Substitutions in a minibinder against a bacterial FeoA-like protein

The target is a bacterial ferrous iron transporter FeoA-like domain-containing protein.

Target sequence: MPLSFQDLPVGRDARINELGNASDRLHELGLTPGTIIRLVRVAPFGDPVEIEVRGARLCLRRSEASGIRVSLVE

Starting minibinder: PFRRAFRELVREILRVAGDEIAARQFAEFAAEAARNGNLEEAADLLRLAIRRLDEGPFSRRDVRRLKEMLRRLRRLL

Here is the predicted structure of the unmutated complex.
Amino acid sequence: MPLSFQDLPVGRDARINELGNASDRLHELGLTPGTIIRLVRVAPFGDPVEIEVRGARLCLRRSEASGIRVSLVE
Amino acid sequence: PFRRAFRELVREILRVAGDEIAARQFAEFAAEAARNGNLEEAADLLRLAIRRLDEGPFSRRDVRRLKEMLRRLRRLL
């Protein structure tokens, strides 16, 4: 089921379907279509968020990921 | 006193983290929050930086010291 990044639940693996208008920084850090990501935690004020991708942890603002769409991995 | 303790903790987080991307990014966001006057948010972001380091292969002694520095920082809020 396709989701926007904003709707990704904590703790679930998801595959990136498309990046949309994601920043060049995210692309350079390895967020590309087909990549599996997992939302690890959300800061108490709702932003930024921490994700795991290819064994690395990244911290990003939700606005950086606004165009990313994903599908949960079952 | 809060700002001095905050700067000291940021410096130590960056020293311990080295090239660890997420912890450095959390510390940078914390510094931004502090510059904007959001001191509670800044401290929470440093907590997350330290938590990332706690979950990695970093010195247990270094992580314990960072946690102590954070407790001191929070008492100044």

All structures and binding effects described here are model predictions, and none comes from an experiment.

Step 1. Change: p.Phe26Ile. Predicted verdict: strongly destabilizing for binding. Phe26, in the binder's second helix, rests against target Pro48, Glu50 and Cys59. With isoleucine, the binder cannot be placed reliably. A shorter, branched side chain probably fails to cover the surface that the flat ring covers.

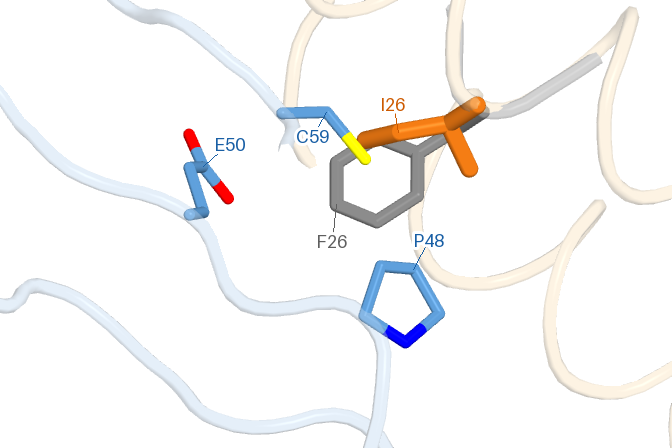
p.Phe26Ile overlaid on the earlier pose near target Pro48, Glu50 and Cys59, with the old side chain gray, the new one orange and target residues blue. Throughout, dashed lines are the polar contacts of just the one model drawn; the discussion ignores those that don't recur across predictions.

Step 2. It seems that p.Arg51Trp, placed in the best design so far, is unfavorable to predicted binding. Arg51, in the binder's third helix, lies against target Arg41 despite their shared positive charge. Tryptophan keeps that contact and removes the like charge, so the contacts do not explain the loss.

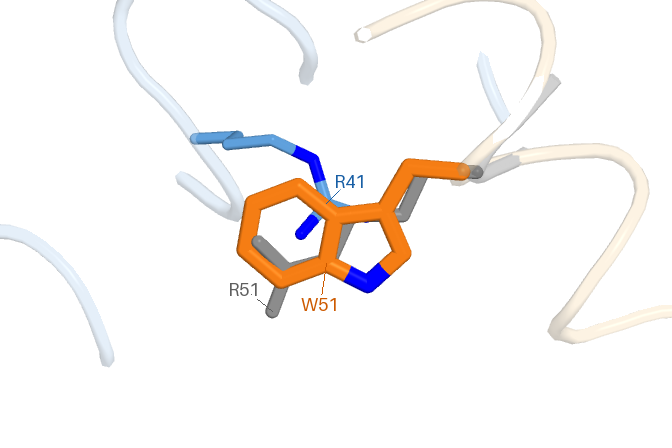
p.Arg51Trp beside target Arg41.

Step 3. Consider p.Arg52Trp. Relative to the best design so far, predicted affinity is sharply lowered. Binder Arg52, also in the third helix, leans on target Arg57, another pairing of like charges. The variant has no dependable pose, and tryptophan may fit poorly where the flexible arginine lies.

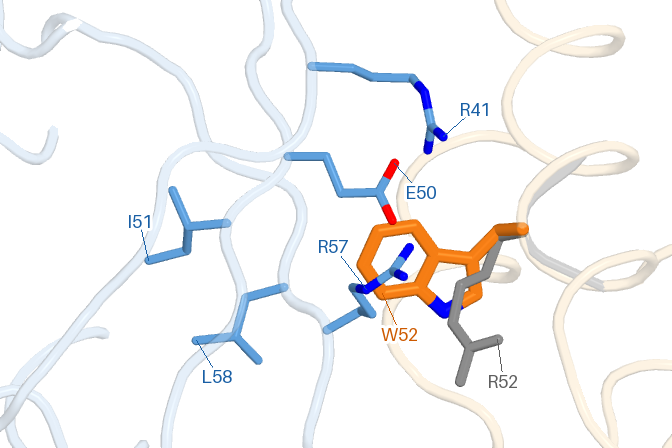
p.Arg52Trp overlaid on the earlier pose near target Arg41, Glu50 and Arg57.

Step 4. Change: p.Gln25Val/p.Glu55Asn. Predicted verdict: severely destabilizing for binding. Binder Gln25 touches target Cys59 and hydrogen-bonds to its backbone, while binder Glu55 forms salt bridges with target Arg41 and Arg57. Valine cannot make that hydrogen bond, and asparagine has no charge. Either loss could explain why no convincing complex emerges.

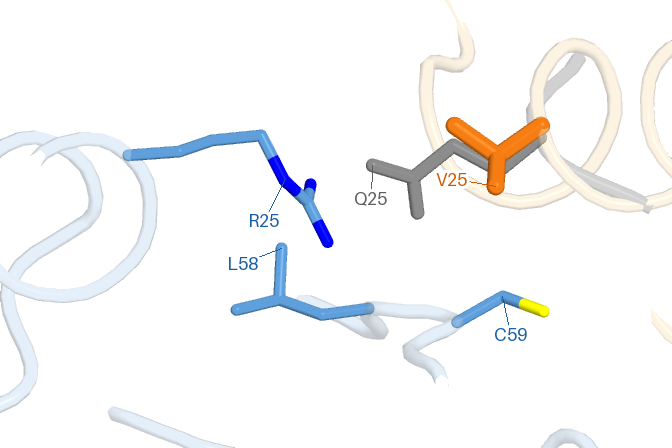
The p.Gln25Val substitution overlaid on the earlier pose near target Arg25, Leu58 and Cys59.

Step 5. It seems that p.Ala22Met is highly unfavorable to binding in the model. Binder Ala22 sits against the target strand bearing Arg57 and Leu58, close enough for a backbone-to-backbone hydrogen bond with Arg57. With methionine the pose becomes uncertain, which suggests that this close approach leaves little room for a long side chain.

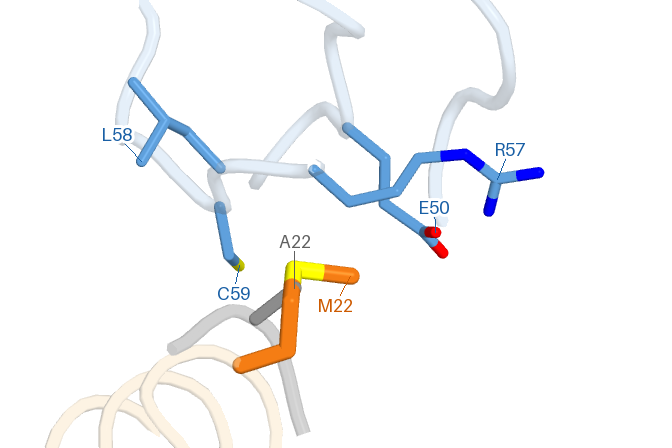
p.Ala22Met near target Glu50, Arg57, Leu58 and Cys59.

Step 6. Consider p.Leu48Phe/p.Glu55Thr. Expected affinity falls far below that of the best design so far. Binder Leu48 contacts target Ala43, where a rigid ring might crowd the loop, and threonine removes the charge that Glu55 offers the target's arginines. The variant is not placed reliably, and the two effects cannot be separated.

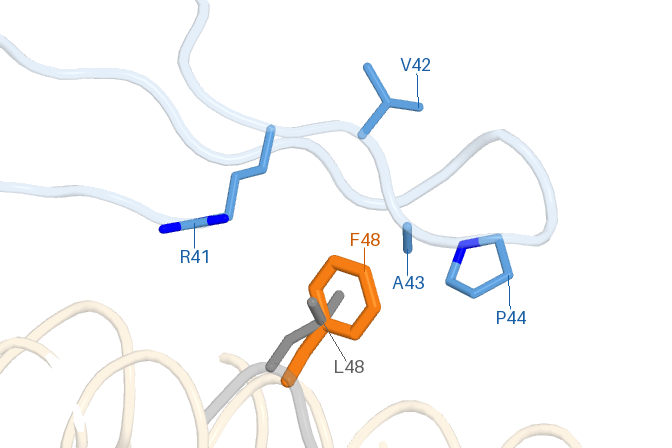
The p.Leu48Phe substitution near target Arg41, Val42, Ala43 and Pro44.

Step 7. Change: p.Ile21Arg/p.Glu41Tyr. Predicted verdict: stabilizing for binding. Binder Ile21 touches target Leu58, and arginine reaches target Leu29 as well. Binder Glu41 touches only target Phe45, whereas tyrosine lies against Pro44 and Phe45 and hydrogen-bonds to the backbone of Asp47. A ring plausibly suits this nonpolar stretch of loop better than a carboxylate, though either substitution may contribute. Both are carried forward.

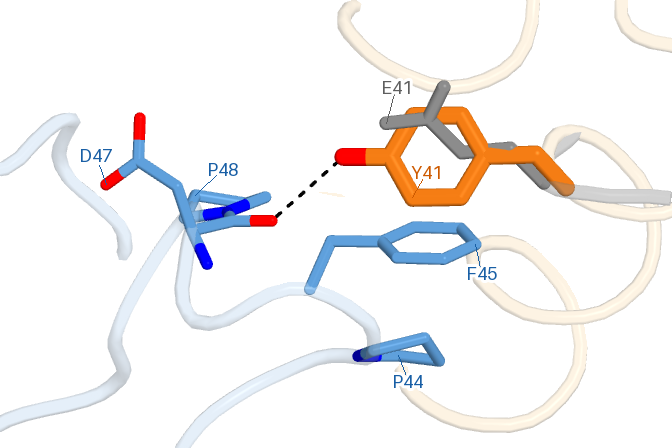
The p.Glu41Tyr substitution beside target Pro44, Phe45, Asp47 and Pro48.

Step 8. It seems that p.Arg21Leu/p.Arg51Ile is favorable to predicted binding. Binder Arg21 rests on target Leu29 and Leu58, while Leu21 only grazes these and Arg57. Binder Ile51 merely brushes target Arg41, without the like charge of Arg51. Less positive charge near the target's arginines might help, but step 2 shows that removing it at position 51 is not sufficient. Both substitutions join the best design so far.

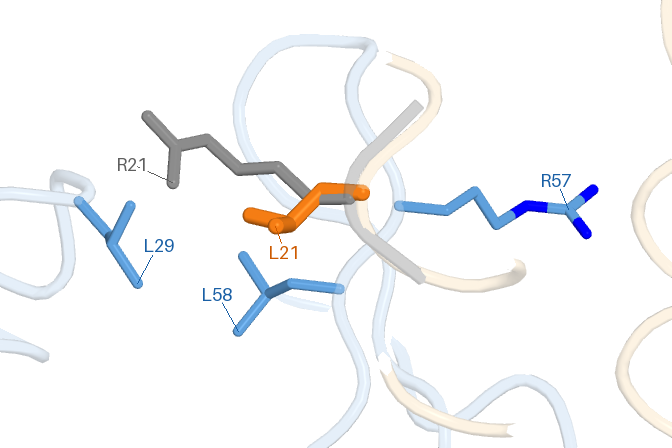
The p.Arg21Leu substitution beside target Leu29, Arg57 and Leu58.

Step 9. Consider p.Gln25Met/p.Phe29Tyr. Relative to the best design so far, computed affinity is lowered. Binder Met25 touches target Leu58 and Cys59 but gives up glutamine's hydrogen bond to the Cys59 backbone. Binder Tyr29 keeps phenylalanine's contacts with target Pro48, Cys59 and Arg61 and adds a hydrogen bond to Glu64. The lost backbone bond may outweigh the gains, although neither substitution is tested alone.

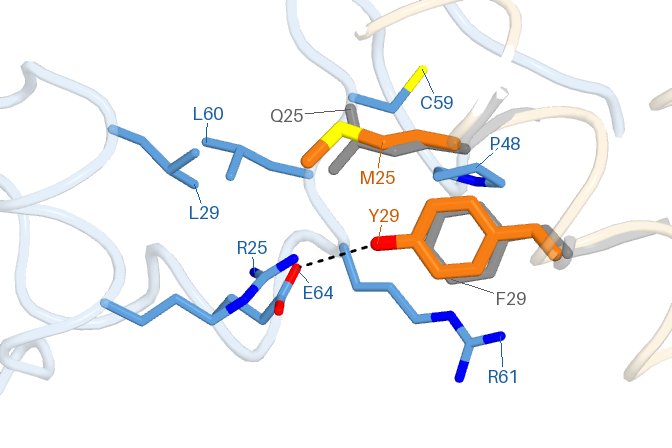
p.Gln25Met/p.Phe29Tyr near target Pro48, Cys59, Arg61 and Glu64.

Step 10. Change: p.Phe26Ala. Predicted verdict: strongly destabilizing for binding. Alanine removes the binder ring that covers target Pro48, Glu50 and Cys59, and no trustworthy pose remains. Together with step 1, this suggests that the site needs an aromatic ring's size and shape.

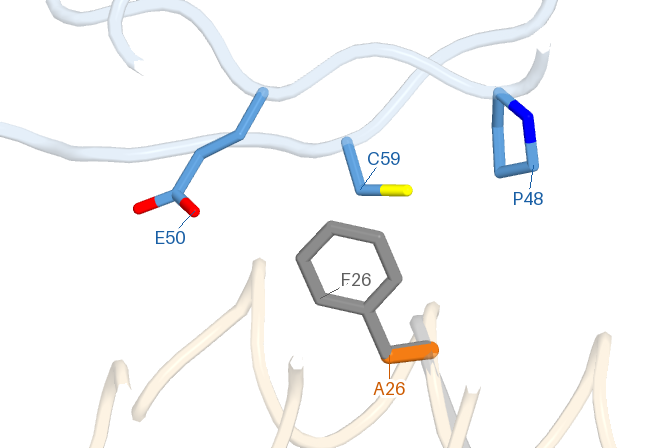
p.Phe26Ala overlaid on the earlier pose near target Pro48, Glu50 and Cys59.

Step 11. It seems that p.Arg52Glu is very unfavorable to modelled binding. In place of arginine's like-charge contact with target Arg57, binder Glu52 makes salt bridges with Arg41 and Arg57, though it also sits near target Glu50. Elsewhere, binder Ala22 gains contact with Glu50, binder Phe26 reaches Arg41, and binder Glu55 is no longer close to Glu50. Repulsion from Glu50 or lost arginine packing may matter, but these mostly attractive contacts hardly explain so large a drop.

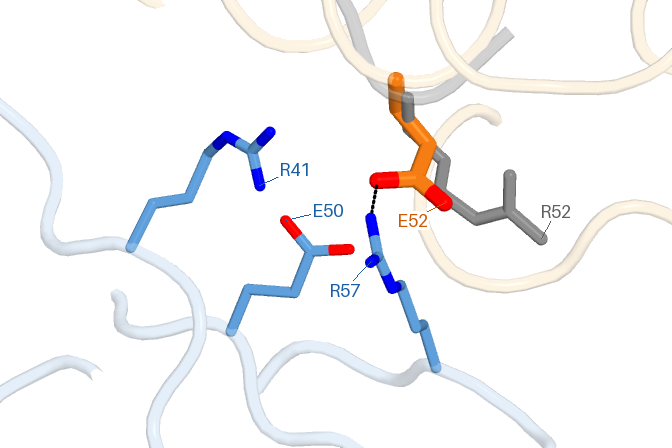
p.Arg52Glu beside target Arg41, Glu50 and Arg57.

Step 12. Consider p.Phe26Tyr/p.Phe29His. Predicted affinity is lowered relative to the best design so far. Binder Tyr26 retains the ring's contacts and adds a hydrogen bond to target Glu50. Binder His29 stays on target Pro48 and Arg61 and hydrogen-bonds to the latter, but leaves Cys59. The smaller, more polar ring may cover this patch less well, though this pair alone cannot establish that.

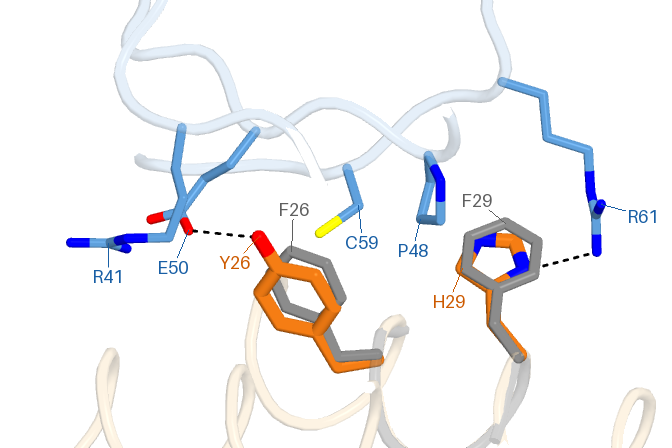
p.Phe26Tyr/p.Phe29His near target Pro48, Glu50, Cys59 and Arg61.

Step 13. Change: p.Glu20Pro/p.Glu55Ala. Predicted verdict: heavily destabilizing for binding. Glu20, in a binder loop, only skims target Arg57, but proline could constrain the backbone leading into the second helix. Alanine cannot replace Glu55's salt bridges with target Arg41 and Arg57. The pose is unreliable, as in steps 4 and 6, which points toward Glu55 without isolating it.

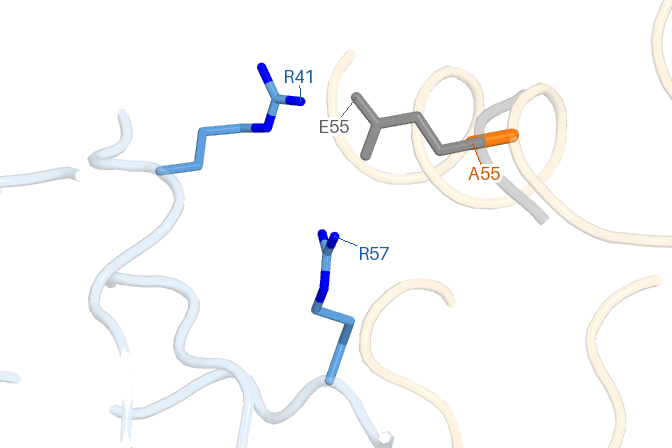
The p.Glu55Ala substitution near target Arg41 and Arg57.

Step 14. It seems that p.Glu32Lys is unfavorable to computed binding. Glu32, in the binder's second helix, forms a salt bridge with target Arg61. Lysine puts a positive charge beside that arginine, so the likely cause is attraction turned into repulsion.

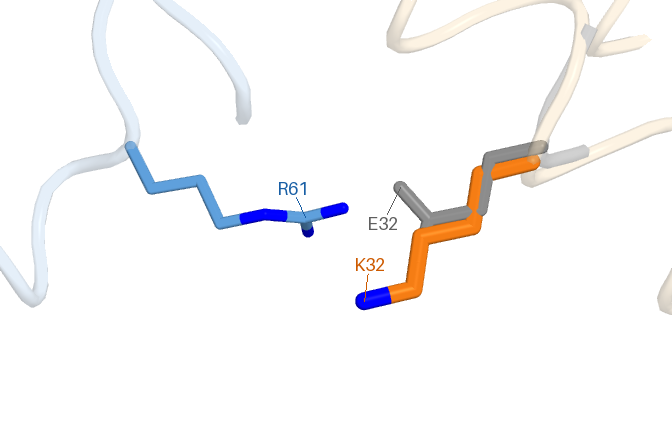
p.Glu32Lys beside target Arg61.

Step 15. Consider p.Ala22Met again, now alongside binder Leu21, Tyr41 and Ile51. Predicted affinity is greatly lowered relative to the best design so far. Alanine's close fit against target Arg57 and Leu58 again gives way to an uncertain pose. The substitutions kept since step 5 apparently make no room for methionine.

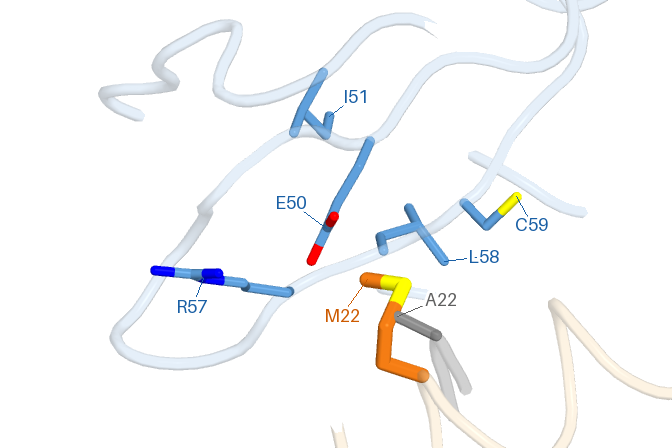
p.Ala22Met near target Glu50, Ile51, Arg57, Leu58 and Cys59.

Step 16. Change: p.Phe26Tyr. Predicted verdict: stabilizing for binding. Tyrosine keeps phenylalanine's contacts with target Pro48, Glu50 and Cys59, and its hydroxyl hydrogen-bonds to Glu50. Binder Ala22 also gains contact with Glu50, while binder Phe29 leaves Cys59. The benefit probably comes from adding a polar partner without sacrificing the ring, and it implicates His29 in the loss at step 12. Tyr26 is carried forward.

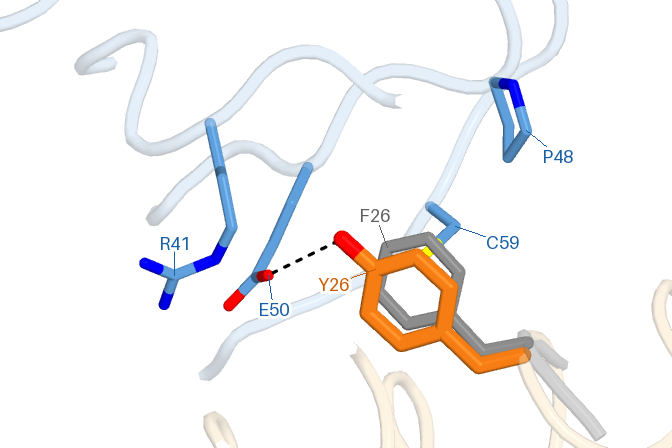
p.Phe26Tyr beside target Arg41, Pro48, Glu50 and Cys59.

Step 17. It seems that p.Glu20Asp/p.Leu21Lys is roughly inconsequential for predicted binding. Binder Asp20 loses glutamate's faint touch on target Arg57. Binder Leu21 now rests on target Leu58, and lysine extends to Leu29 too. Binder Phe29 gains target Cys59 and Leu60, but Ala22 loses target Glu50, and Gln25 loses its hydrogen bond to the Cys59 backbone. These shifts may offset one another, and neither substitution is kept.

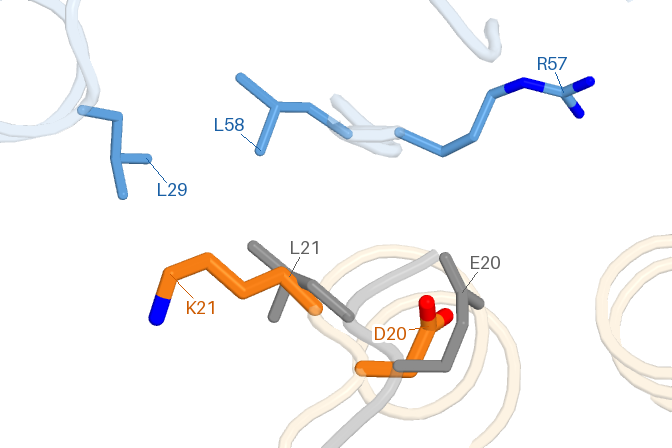
p.Glu20Asp/p.Leu21Lys near target Leu29, Arg57 and Leu58.

The best design overall comes from step 16 and carries p.Ile21Leu/p.Phe26Tyr/p.Glu41Tyr/p.Arg51Ile. It is predicted to bind far better than the starting design, with a confidently modelled interface.

Final sequence: PFRRAFRELVREILRVAGDELAARQYAEFAAEAARNGNLEYAADLLRLAIIRLDEGPFSRRDVRRLKEMLRRLRRLL

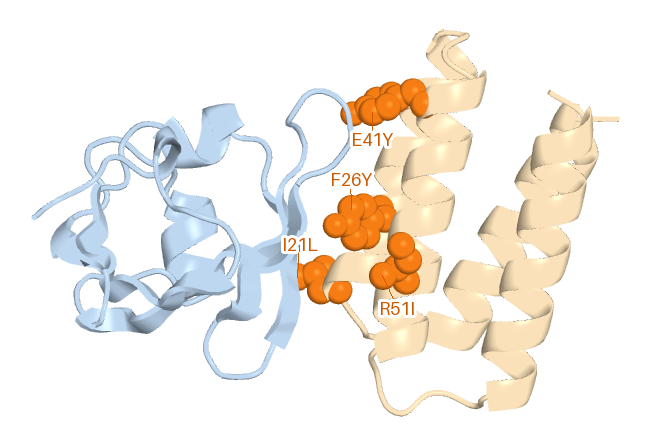
The final complex, with the target pale blue, the binder pale orange and side chains that differ from the start as orange spheres.

On the binder's second helix, the predictions favor a small residue at 22, where alanine lets the backbone meet target Arg57, and an aromatic ring at 26, best as tyrosine bonding to target Glu50. They also favor Phe29 over target Pro48 and Arg61, and an acid at 32 facing Arg61. Gln25, which bonds to the target's Cys59 backbone, looks worth keeping, though it changes only in pairs. Position 21, beside target Leu58, appears more tolerant.

On the third helix, the predictions favor Tyr41 against the target's Pro44 to Asp47 loop, Leu48 by target Ala43, Ile51 near target Arg41, and Glu55 bridging Arg41 and Arg57, all on evidence from paired substitutions. Binder Arg52 is preferred to both alternatives tried, despite its like-charged neighbor.

The predictions argue against bulk at binder position 22, loss of the ring at 26, histidine at 29, a positive charge at 32, tryptophan at 51 or 52, and probably loss of the acid at 55. They also disfavor glutamate at 52, a reminder that new salt bridges alone do not guarantee better predicted binding.